# Mutations in a minibinder against P2-like prophage tail protein X

The target is P2-like prophage tail protein X from Alphaproteobacteria.

Target sequence: MTTMTETVTVEGDSLTVSLIVWRRFHRQMPRLVEEIYYINPGLAEYGQTLPVGVTFEMPIPIPRAQQVLDPITLW

Starting binder sequence: DFAELLRLYRRVRRKARIYLRRHGGKSSEVDRMMRSMDRRVANVIRAVRAFRRAGSGSSRASRRRLRRRIIIAMALLELIEFAVDDLLAQ

A model of the two together, with the target as the first chain:
């Protein structure tokens, strides 16, 4: 797999996908929340609150400086 | 799940309105969040209505897909609530 993801393990009670995202990034990340549910197709079956021990893959946002798509450098 | 989504929506919308009242109705960030949650809830309401029109012929897979949409919407509104709570605490 060439996708940049991080495996997250739920280690406390009353954690949700959104709380984990908020604590990690401290900002609005609606696309990330949607992507988490997309790449973890059984995750929504738990409802909002995730059981302790559940794991899921979380995509890692790529820093802007590492996104070079062409030989032309944009500054 | 749908009833819970609507309770969350009402709660978050109320908090957002409190913030706007305190700031003279001027916050593009909060306005964007309110429009986003309004659109998302409207989409879920539309999906629920379509599901109910299908009646007893609804499949188990269709029910599961609807619940998934509700859970995702709730997650998005929860994320907005964290942001609004943070703004209100400042």
């Amino acid at each position: 797999m060439t996708t940049m993801t991080e495996t997250v393990t739920v280690e406390g009670d009353s954690l949700t996908v959104s709380l984990i995202v908020w604590r990690r990034f401290h900002r609005q990340m609606p696309r990330l929340v949607e992507e988490i549910y997309y790449i973890n197709p059984g995750l929504a079956e738990y409802g909002q609150t995730l059981p302790v021990g559940v794991t899921f893959e979380m995509p890692i946002p790529i820093p802007r400086a590492q996104q070079v798509l062409d030989p032309i450098t944009l500054w | 799940d749908f009833a819970e989504l609507l309770r969350l929506y009402r709660r978050v919308r109320r908090k957002a309105r409190i913030y706007l009242r305190r700031h003279g109705g001027k916050s593009s960030e909060v306005d964007r969040m309110m429009r986003s949650m309004d659109r998302r809830v409207a989409n879920v309401i539309r999906a629920v209505r379509a599901f109910r029109r299908a009646g007893s012929g609804s499949s188990r897979a269709s029910r599961r897909r609807l619940r998934r949409r509700i859970i995702i919407a709730m997650a998005l509104l929860e994320l907005i609530e964290f942001a609004v709570d943070d703004l209100l605490a400042q």

All structures and effects on binding are computed rather than measured, and reflect how a structure prediction model judges the interface.

## Helix 3 and the neighboring salt bridge

The first mutant is R67I+L76M, in binder helix 3, where R67 hydrogen-bonds to the backbone of target E45 and L76 rests against target P30, V33 and E34. Predicted binding is essentially unchanged, and the starting design is kept. M76 keeps the same partners, while I67 makes no lasting contact, so the bond from position 67 appears dispensable.

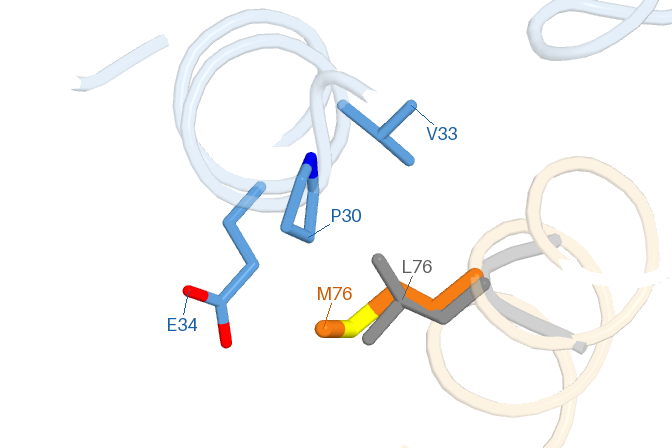
L76M beside target P30, V33 and E34, with the old side chain gray, the new one orange and target residues blue. Only one of the repeated predictions is pictured each time, with dashes for its possible hydrogen bonds; the description keeps to bonds found in a majority of the models.

R40W+A75Y replaces a helix 2 arginine that forms a salt bridge with target E34, and a helix 3 alanine that touches target Y37 and hydrogen-bonds through its backbone to target S18. The pair is predicted to destabilize the complex greatly. The binder adopts a different pose, with W40 on target M1 and W75, and Y75 on target R31, L32, E35 and P59. A tyrosine may not fit the alanine's space, although either mutation could be responsible.

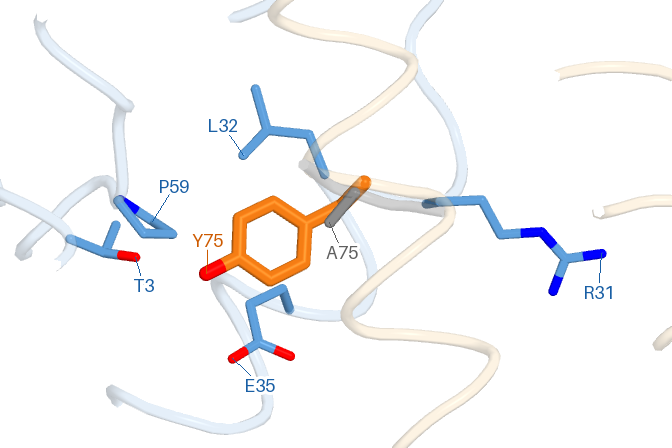
A75Y with target R31, L32, E35 and P59, the old binder overlaid on the new pose.

In I72L+E78Q, the original isoleucine contacts target Y37, and the glutamate hydrogen-bonds to target T16 and Q48 while touching S18. The mutant ranks level with the starting design and is set aside. L72 reaches target E34 as well as Y37, and Q78 keeps the T16 bond but loses the one to Q48. Similar size probably lets both residues stand in for the originals.

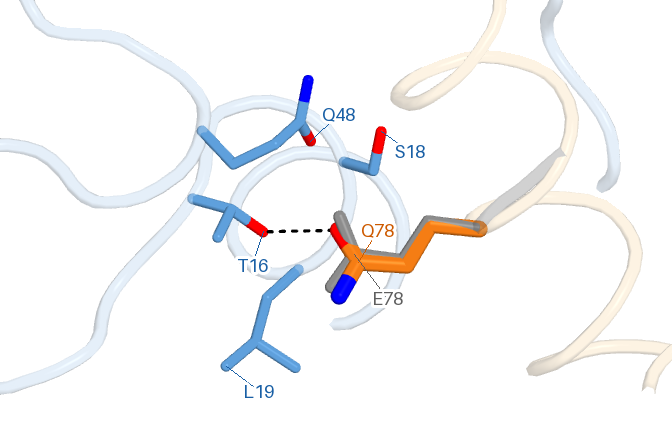
E78Q with target T16, S18, L19 and Q48.

R64N+R67K alters the binder arginines at target E45: R64 lies against it and R67 bonds to its backbone. Predicted binding hardly moves. K67 preserves the backbone bond, whereas N64 has no stable partner, suggesting that the contact from position 64 adds little.

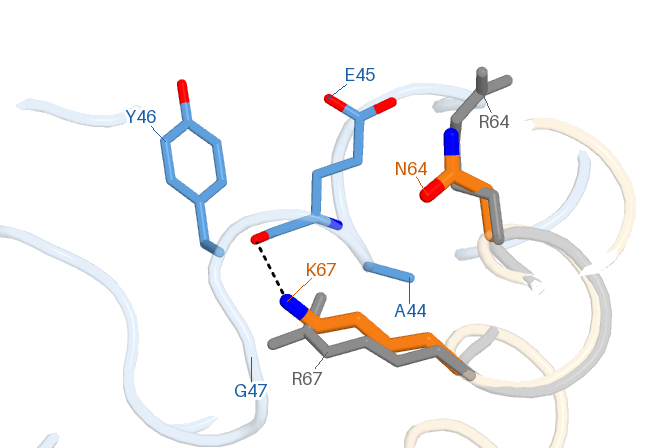
R64N+R67K with target A44, E45, Y46 and G47.

## The helix face between target W22 and Y37

I71V+L79R changes an isoleucine lying on target Y37, A44 and G47, and a leucine set among target S18, W22, Q28 and M29. Predicted binding is far weaker. V71 retains its neighbors, but R79 touches only target P30, which binder L76 no longer reaches. A long, charged side chain may suit the leucine's site poorly, though the valine's share is not separated.

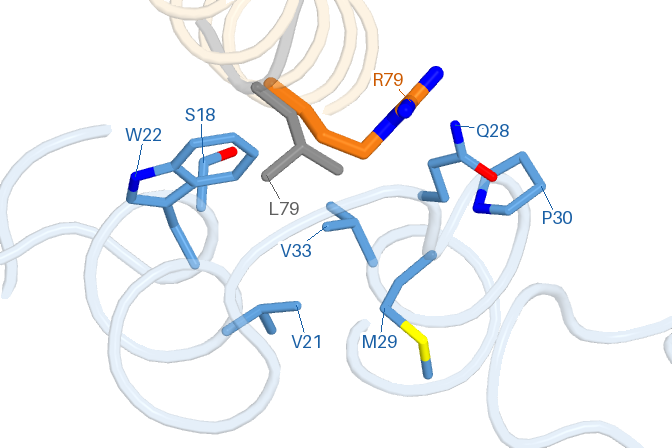
L79R with target S18, W22, Q28, M29 and P30.

I72F+F82L modifies the binder's contact with target Y37 at position 72, and with target S18, L19 and W22 at position 82. It ranks far worse than the starting design. F72 touches target E34 and Y37, and L82 loses S18. Binder R68 also loses its bond to the Y37 backbone and binder L76 its contact with E34, so the new ring may be crowding its neighbors.

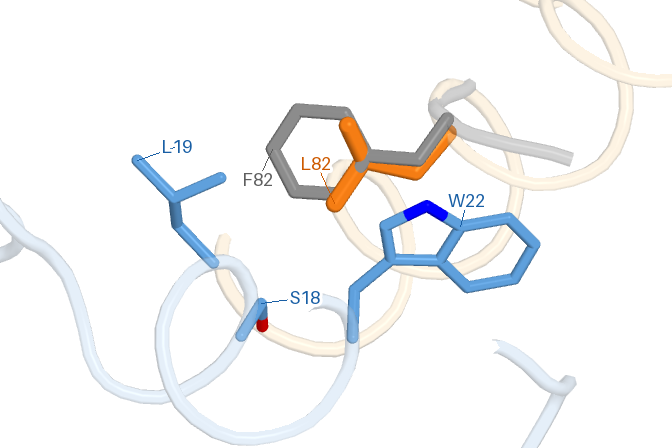
F82L with target S18, L19 and W22.

R67N+I71W exchanges the arginine bonded to the target E45 backbone and the isoleucine on target Y37, A44 and G47. A large destabilization of the complex is predicted. N67 has no persistent contact, and W71 sits on target G47 and Q48, while binder M74 loses Q48. Since position 67 has already given up its bond without evident cost, the bulk of tryptophan is a plausible but unproven cause.

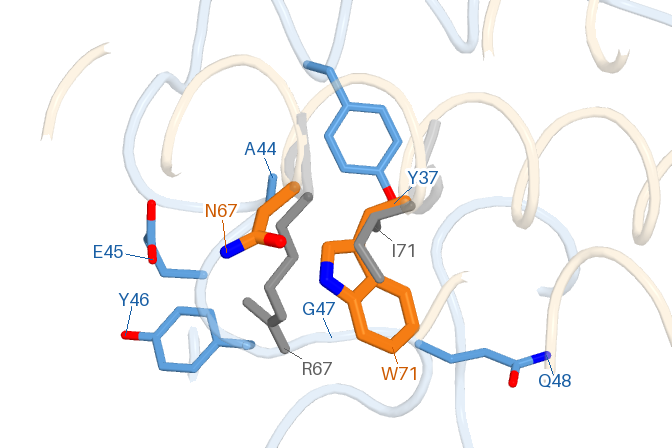
R67N+I71W with target Y37, A44, E45, G47 and Q48.

I72D+A75H replaces binder residues that both touch target Y37, with A75 also bonding through its backbone to target S18. Predicted binding is much weaker. The binder cannot be placed reliably, so no new contacts can be read. A charge at a nonpolar contact and extra bulk at position 75 could each be unfavorable.

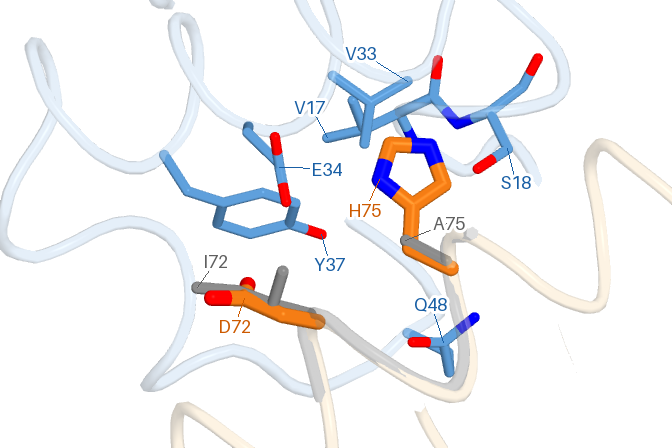
I72D+A75H overlaid on the earlier design's pose, with target S18, V33, E34 and Y37.

R67L+L79T removes the arginine at the target E45 backbone and the leucine among target S18, W22, Q28 and M29. The pair is predicted to leave the complex about as stable as before. L67 only grazes target A44 and E45, and T79 contacts just Q28. Position 79 seems to tolerate a small polar residue, though the contacts do not explain why the lost packing costs so little.

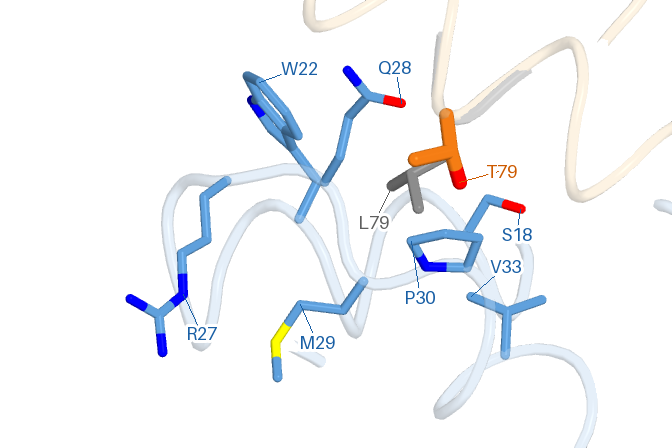
L79T with target S18, W22, Q28 and M29.

## Contacts from helices 2 and 3

M33L+R40E lies in binder helix 2, where M33 touches target Q28 and R40 pairs with target E34. The ranking is about the same as for the starting design. L33 still meets Q28, and E40 puts a negative charge near E34. That this reversal is tolerated suggests the salt bridge contributes little.

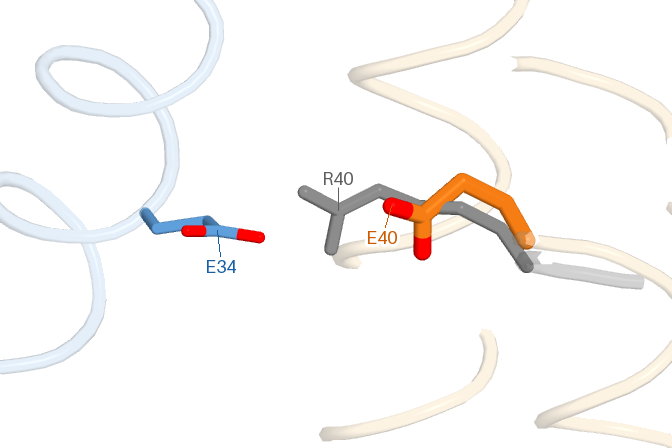
R40E with target E34.

R68V+A75H affects an arginine that bonds to the target Y37 backbone and touches A44, and the alanine at target S18 and Y37. This mutant ranks far worse. V68 keeps only A44, while H75 contacts target T16, V17, V33 and Q48 and hydrogen-bonds to S18 and Y37. Binder R67, L76 and L79 all lose interactions, so the histidine may gain its contacts by unseating the helix, though the lost R68 bond could also matter.

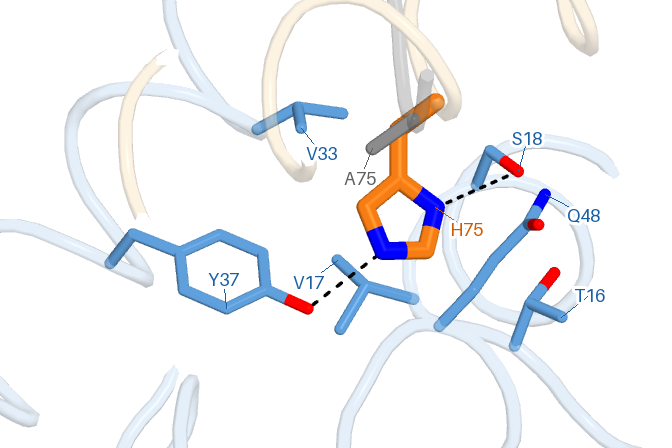
A75H with target T16, V17, S18, V33, Y37 and Q48.

R40E+F82L combines mutations at the salt bridge to target E34 and at the ring lying on target S18, L19 and W22. Predicted binding is comparable to that of the starting design. E40 again sits near a like charge, and L82 holds L19 and W22. Leucine is evidently tolerable here, which suggests that the result for I72F+F82L depends on F72 or on the combination.

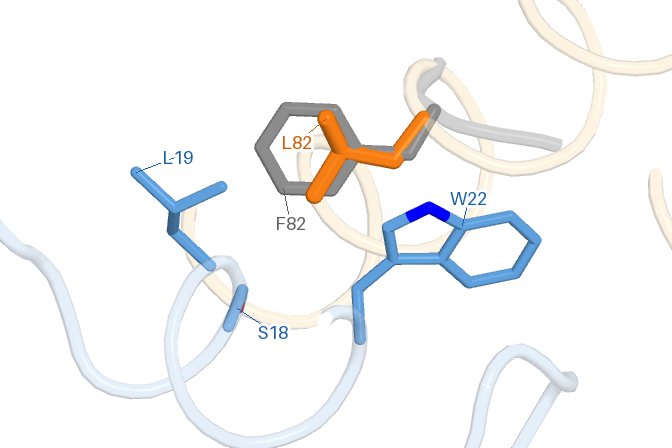
F82L against target S18, L19 and W22.

F82M+A83K changes the same phenylalanine on target S18, L19 and W22, plus the adjacent alanine on target W22 and Q28. It ranks about equally, leaving the starting sequence as the best design so far. Both new residues keep the old partners, probably because methionine and the hydrocarbon stem of lysine can also lie against a tryptophan.

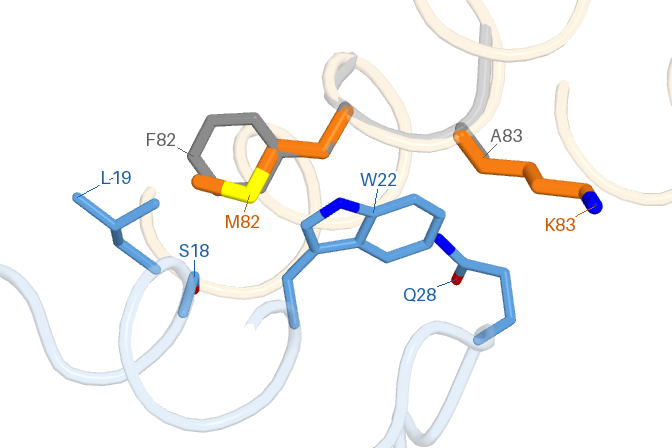
F82M+A83K with target S18, L19, W22 and Q28.

L79Q+F82L substitutes the leucine among target S18, W22, Q28 and M29 and the phenylalanine on target S18, L19 and W22. Predicted binding is stronger, and this becomes the best design so far. Q79 hydrogen-bonds to the backbones of target S18 and M29 and touches Q28 and V33. L82 keeps L19 and W22, while binder M33 leaves Q28. The amide plausibly satisfies backbone groups that a leucine side chain cannot, although L79Q is not tested alone.

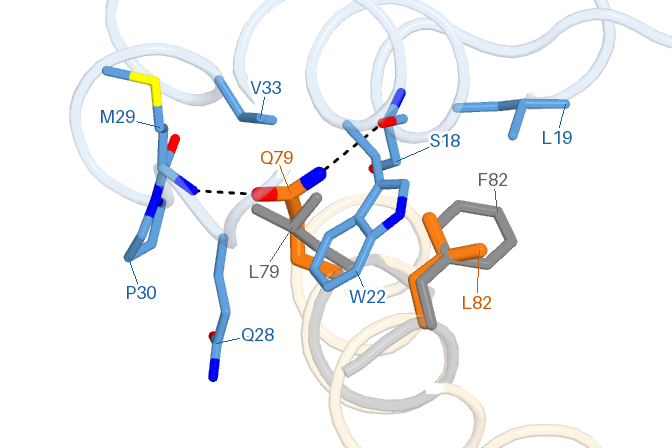
L79Q+F82L with target S18, L19, W22, Q28, M29 and V33.

## Helix 3 along target Y37, Q48 and S18

On this new background, R68L+I71Q replaces the arginine at the target Y37 backbone and A44, and the isoleucine on target Y37, A44 and G47. The pair is predicted to stabilize the complex, and both mutations are carried forward. L68 lies against target Y37 and Y38, and Q71 hydrogen-bonds to the backbone and side chain of target Q48. Binder E78 loses its Q48 bond, and binder R67 now forms a salt bridge with target E45. Nonpolar packing on the tyrosines and amide pairing with the loop may both help.

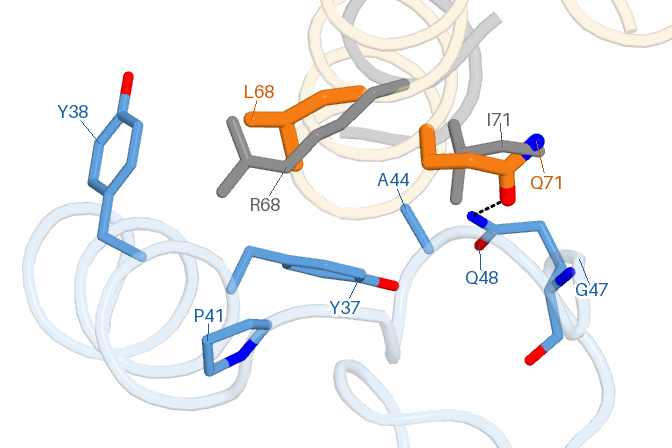
R68L+I71Q with target Y37, Y38, A44, G47 and Q48.

A75V+Q79Y alters the alanine at target S18 and Y37 and the glutamine bonded to the target S18 and M29 backbones. It ranks far worse than the best design so far. The pose shifts: V75 meets target V17, S18, Y37 and Q48, while Y79 lies among target S18, V21, W22, P30 and V33 and bonds to the H26 backbone. Binder L68 loses both tyrosines, suggesting that added bulk at either site displaces the helix.

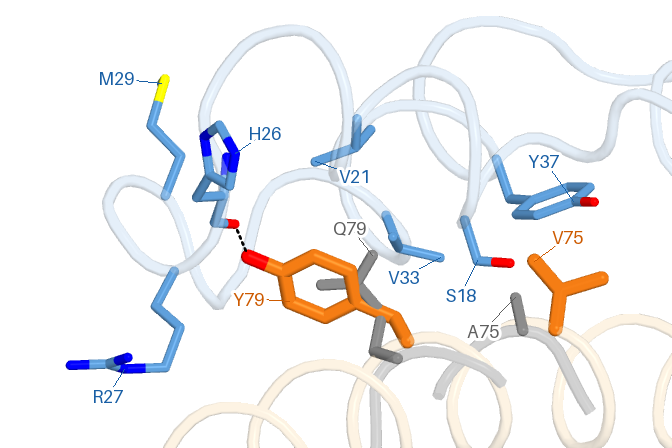
A75V+Q79Y with target S18, V21, H26, M29, V33 and Y37.

L68E+A75G changes the leucine on target Y37 and Y38 together with the alanine at target S18 and Y37. Predicted binding is far weaker. No dependable pose emerges, so contacts offer no explanation. Glutamate may be a poor partner for the aromatic rings, and glycine both removes a methyl group and tends to loosen helices.

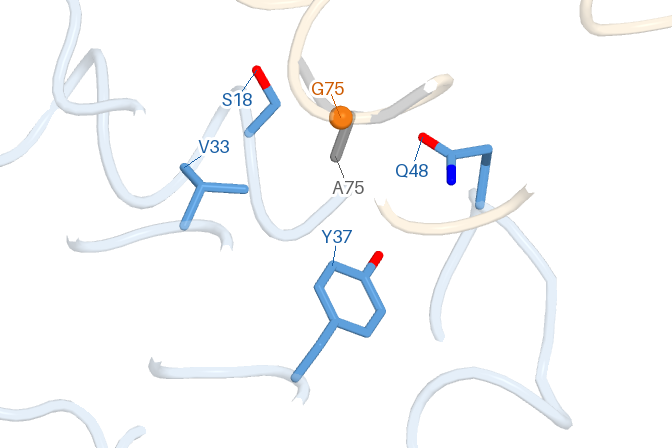
A75G overlaid on the earlier design's pose, with target S18, V33, Y37 and Q48.

R40Y+I72D replaces the arginine paired with target E34 and the isoleucine that now touches target E34, Y37 and Y38. The mutations are predicted to destabilize the complex severely, and the binder's placement is uncertain. Both mutants carrying D72 behave this way, consistent with a carboxylate being unwelcome beside E34 and the tyrosines, but neither isolates it.

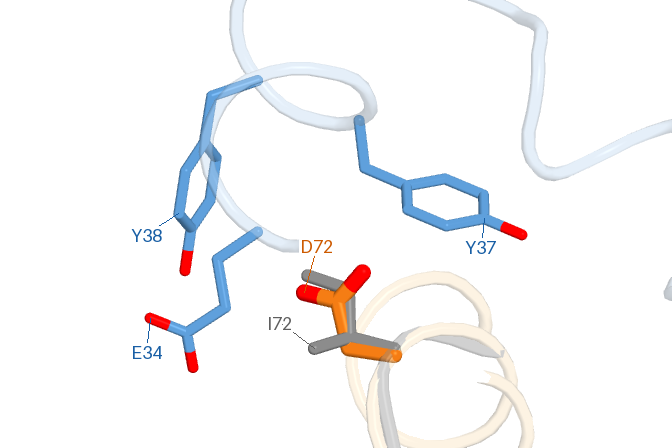
I72D overlaid on the earlier design's pose, with target E34, Y37 and Y38.

R67T+L82F exchanges the arginine salt-bridged to target E45 and returns the leucine on target L19 and W22 to phenylalanine. The mutant ranks better and becomes the best design so far. T67 touches target A44, and F82 regains target S18, although binder I72, A75 and E78 shed some packing. The ring may cover this patch more fully than leucine, but the contributions of the mutations cannot be separated.

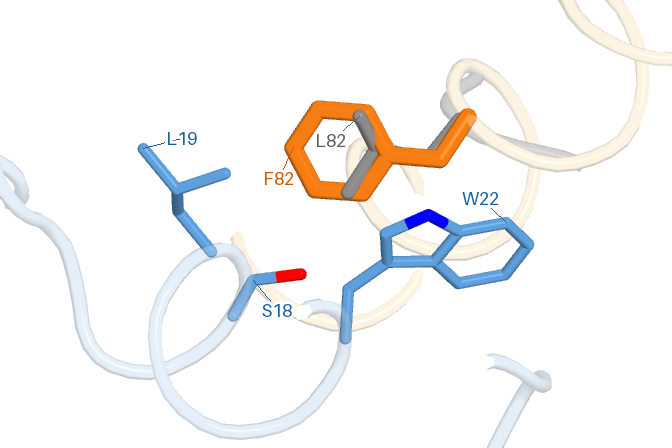
L82F with target S18, L19 and W22.

## The interface as a whole

The best design overall carries R67T+R68L+I71Q+L79Q, and its predicted binding is far stronger than that of the starting design, with a confidently modelled interface.

Final binder sequence: DFAELLRLYRRVRRKARIYLRRHGGKSSEVDRMMRSMDRRVANVIRAVRAFRRAGSGSSRASRRRLTLRIQIAMALLEQIEFAVDDLLAQ

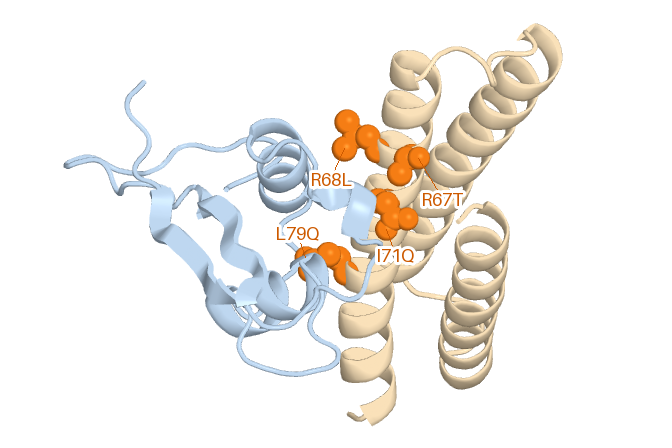
The final complex, with the target pale blue, the binder pale orange and side chains that differ from the start as orange spheres.

The predictions favor an interface carried by binder helix 3, with nonpolar side chains on the target's helices. These are leucine at 68 and isoleucine at 72 against target Y37 and Y38, leucine or methionine at 76 against target P30 and V33, and phenylalanine at 82 against target L19 and W22, where leucine and methionine are tolerated. Among them, the predictions favor hydrogen-bonding residues: glutamine at 71 for target Q48, glutamine at 79 for the target S18 and M29 backbones, and glutamate or glutamine at 78 for target T16. The binder's arginines at 40, 64 and 67 appear replaceable.

The predictions also favor keeping alanine at binder position 75, since every mutant that changes it ranks far worse. They disfavor aspartate or phenylalanine at 72, tryptophan at 71, glutamate at 68, and arginine or tyrosine at 79. Because the mutations come in pairs, each of these preferences remains an inference.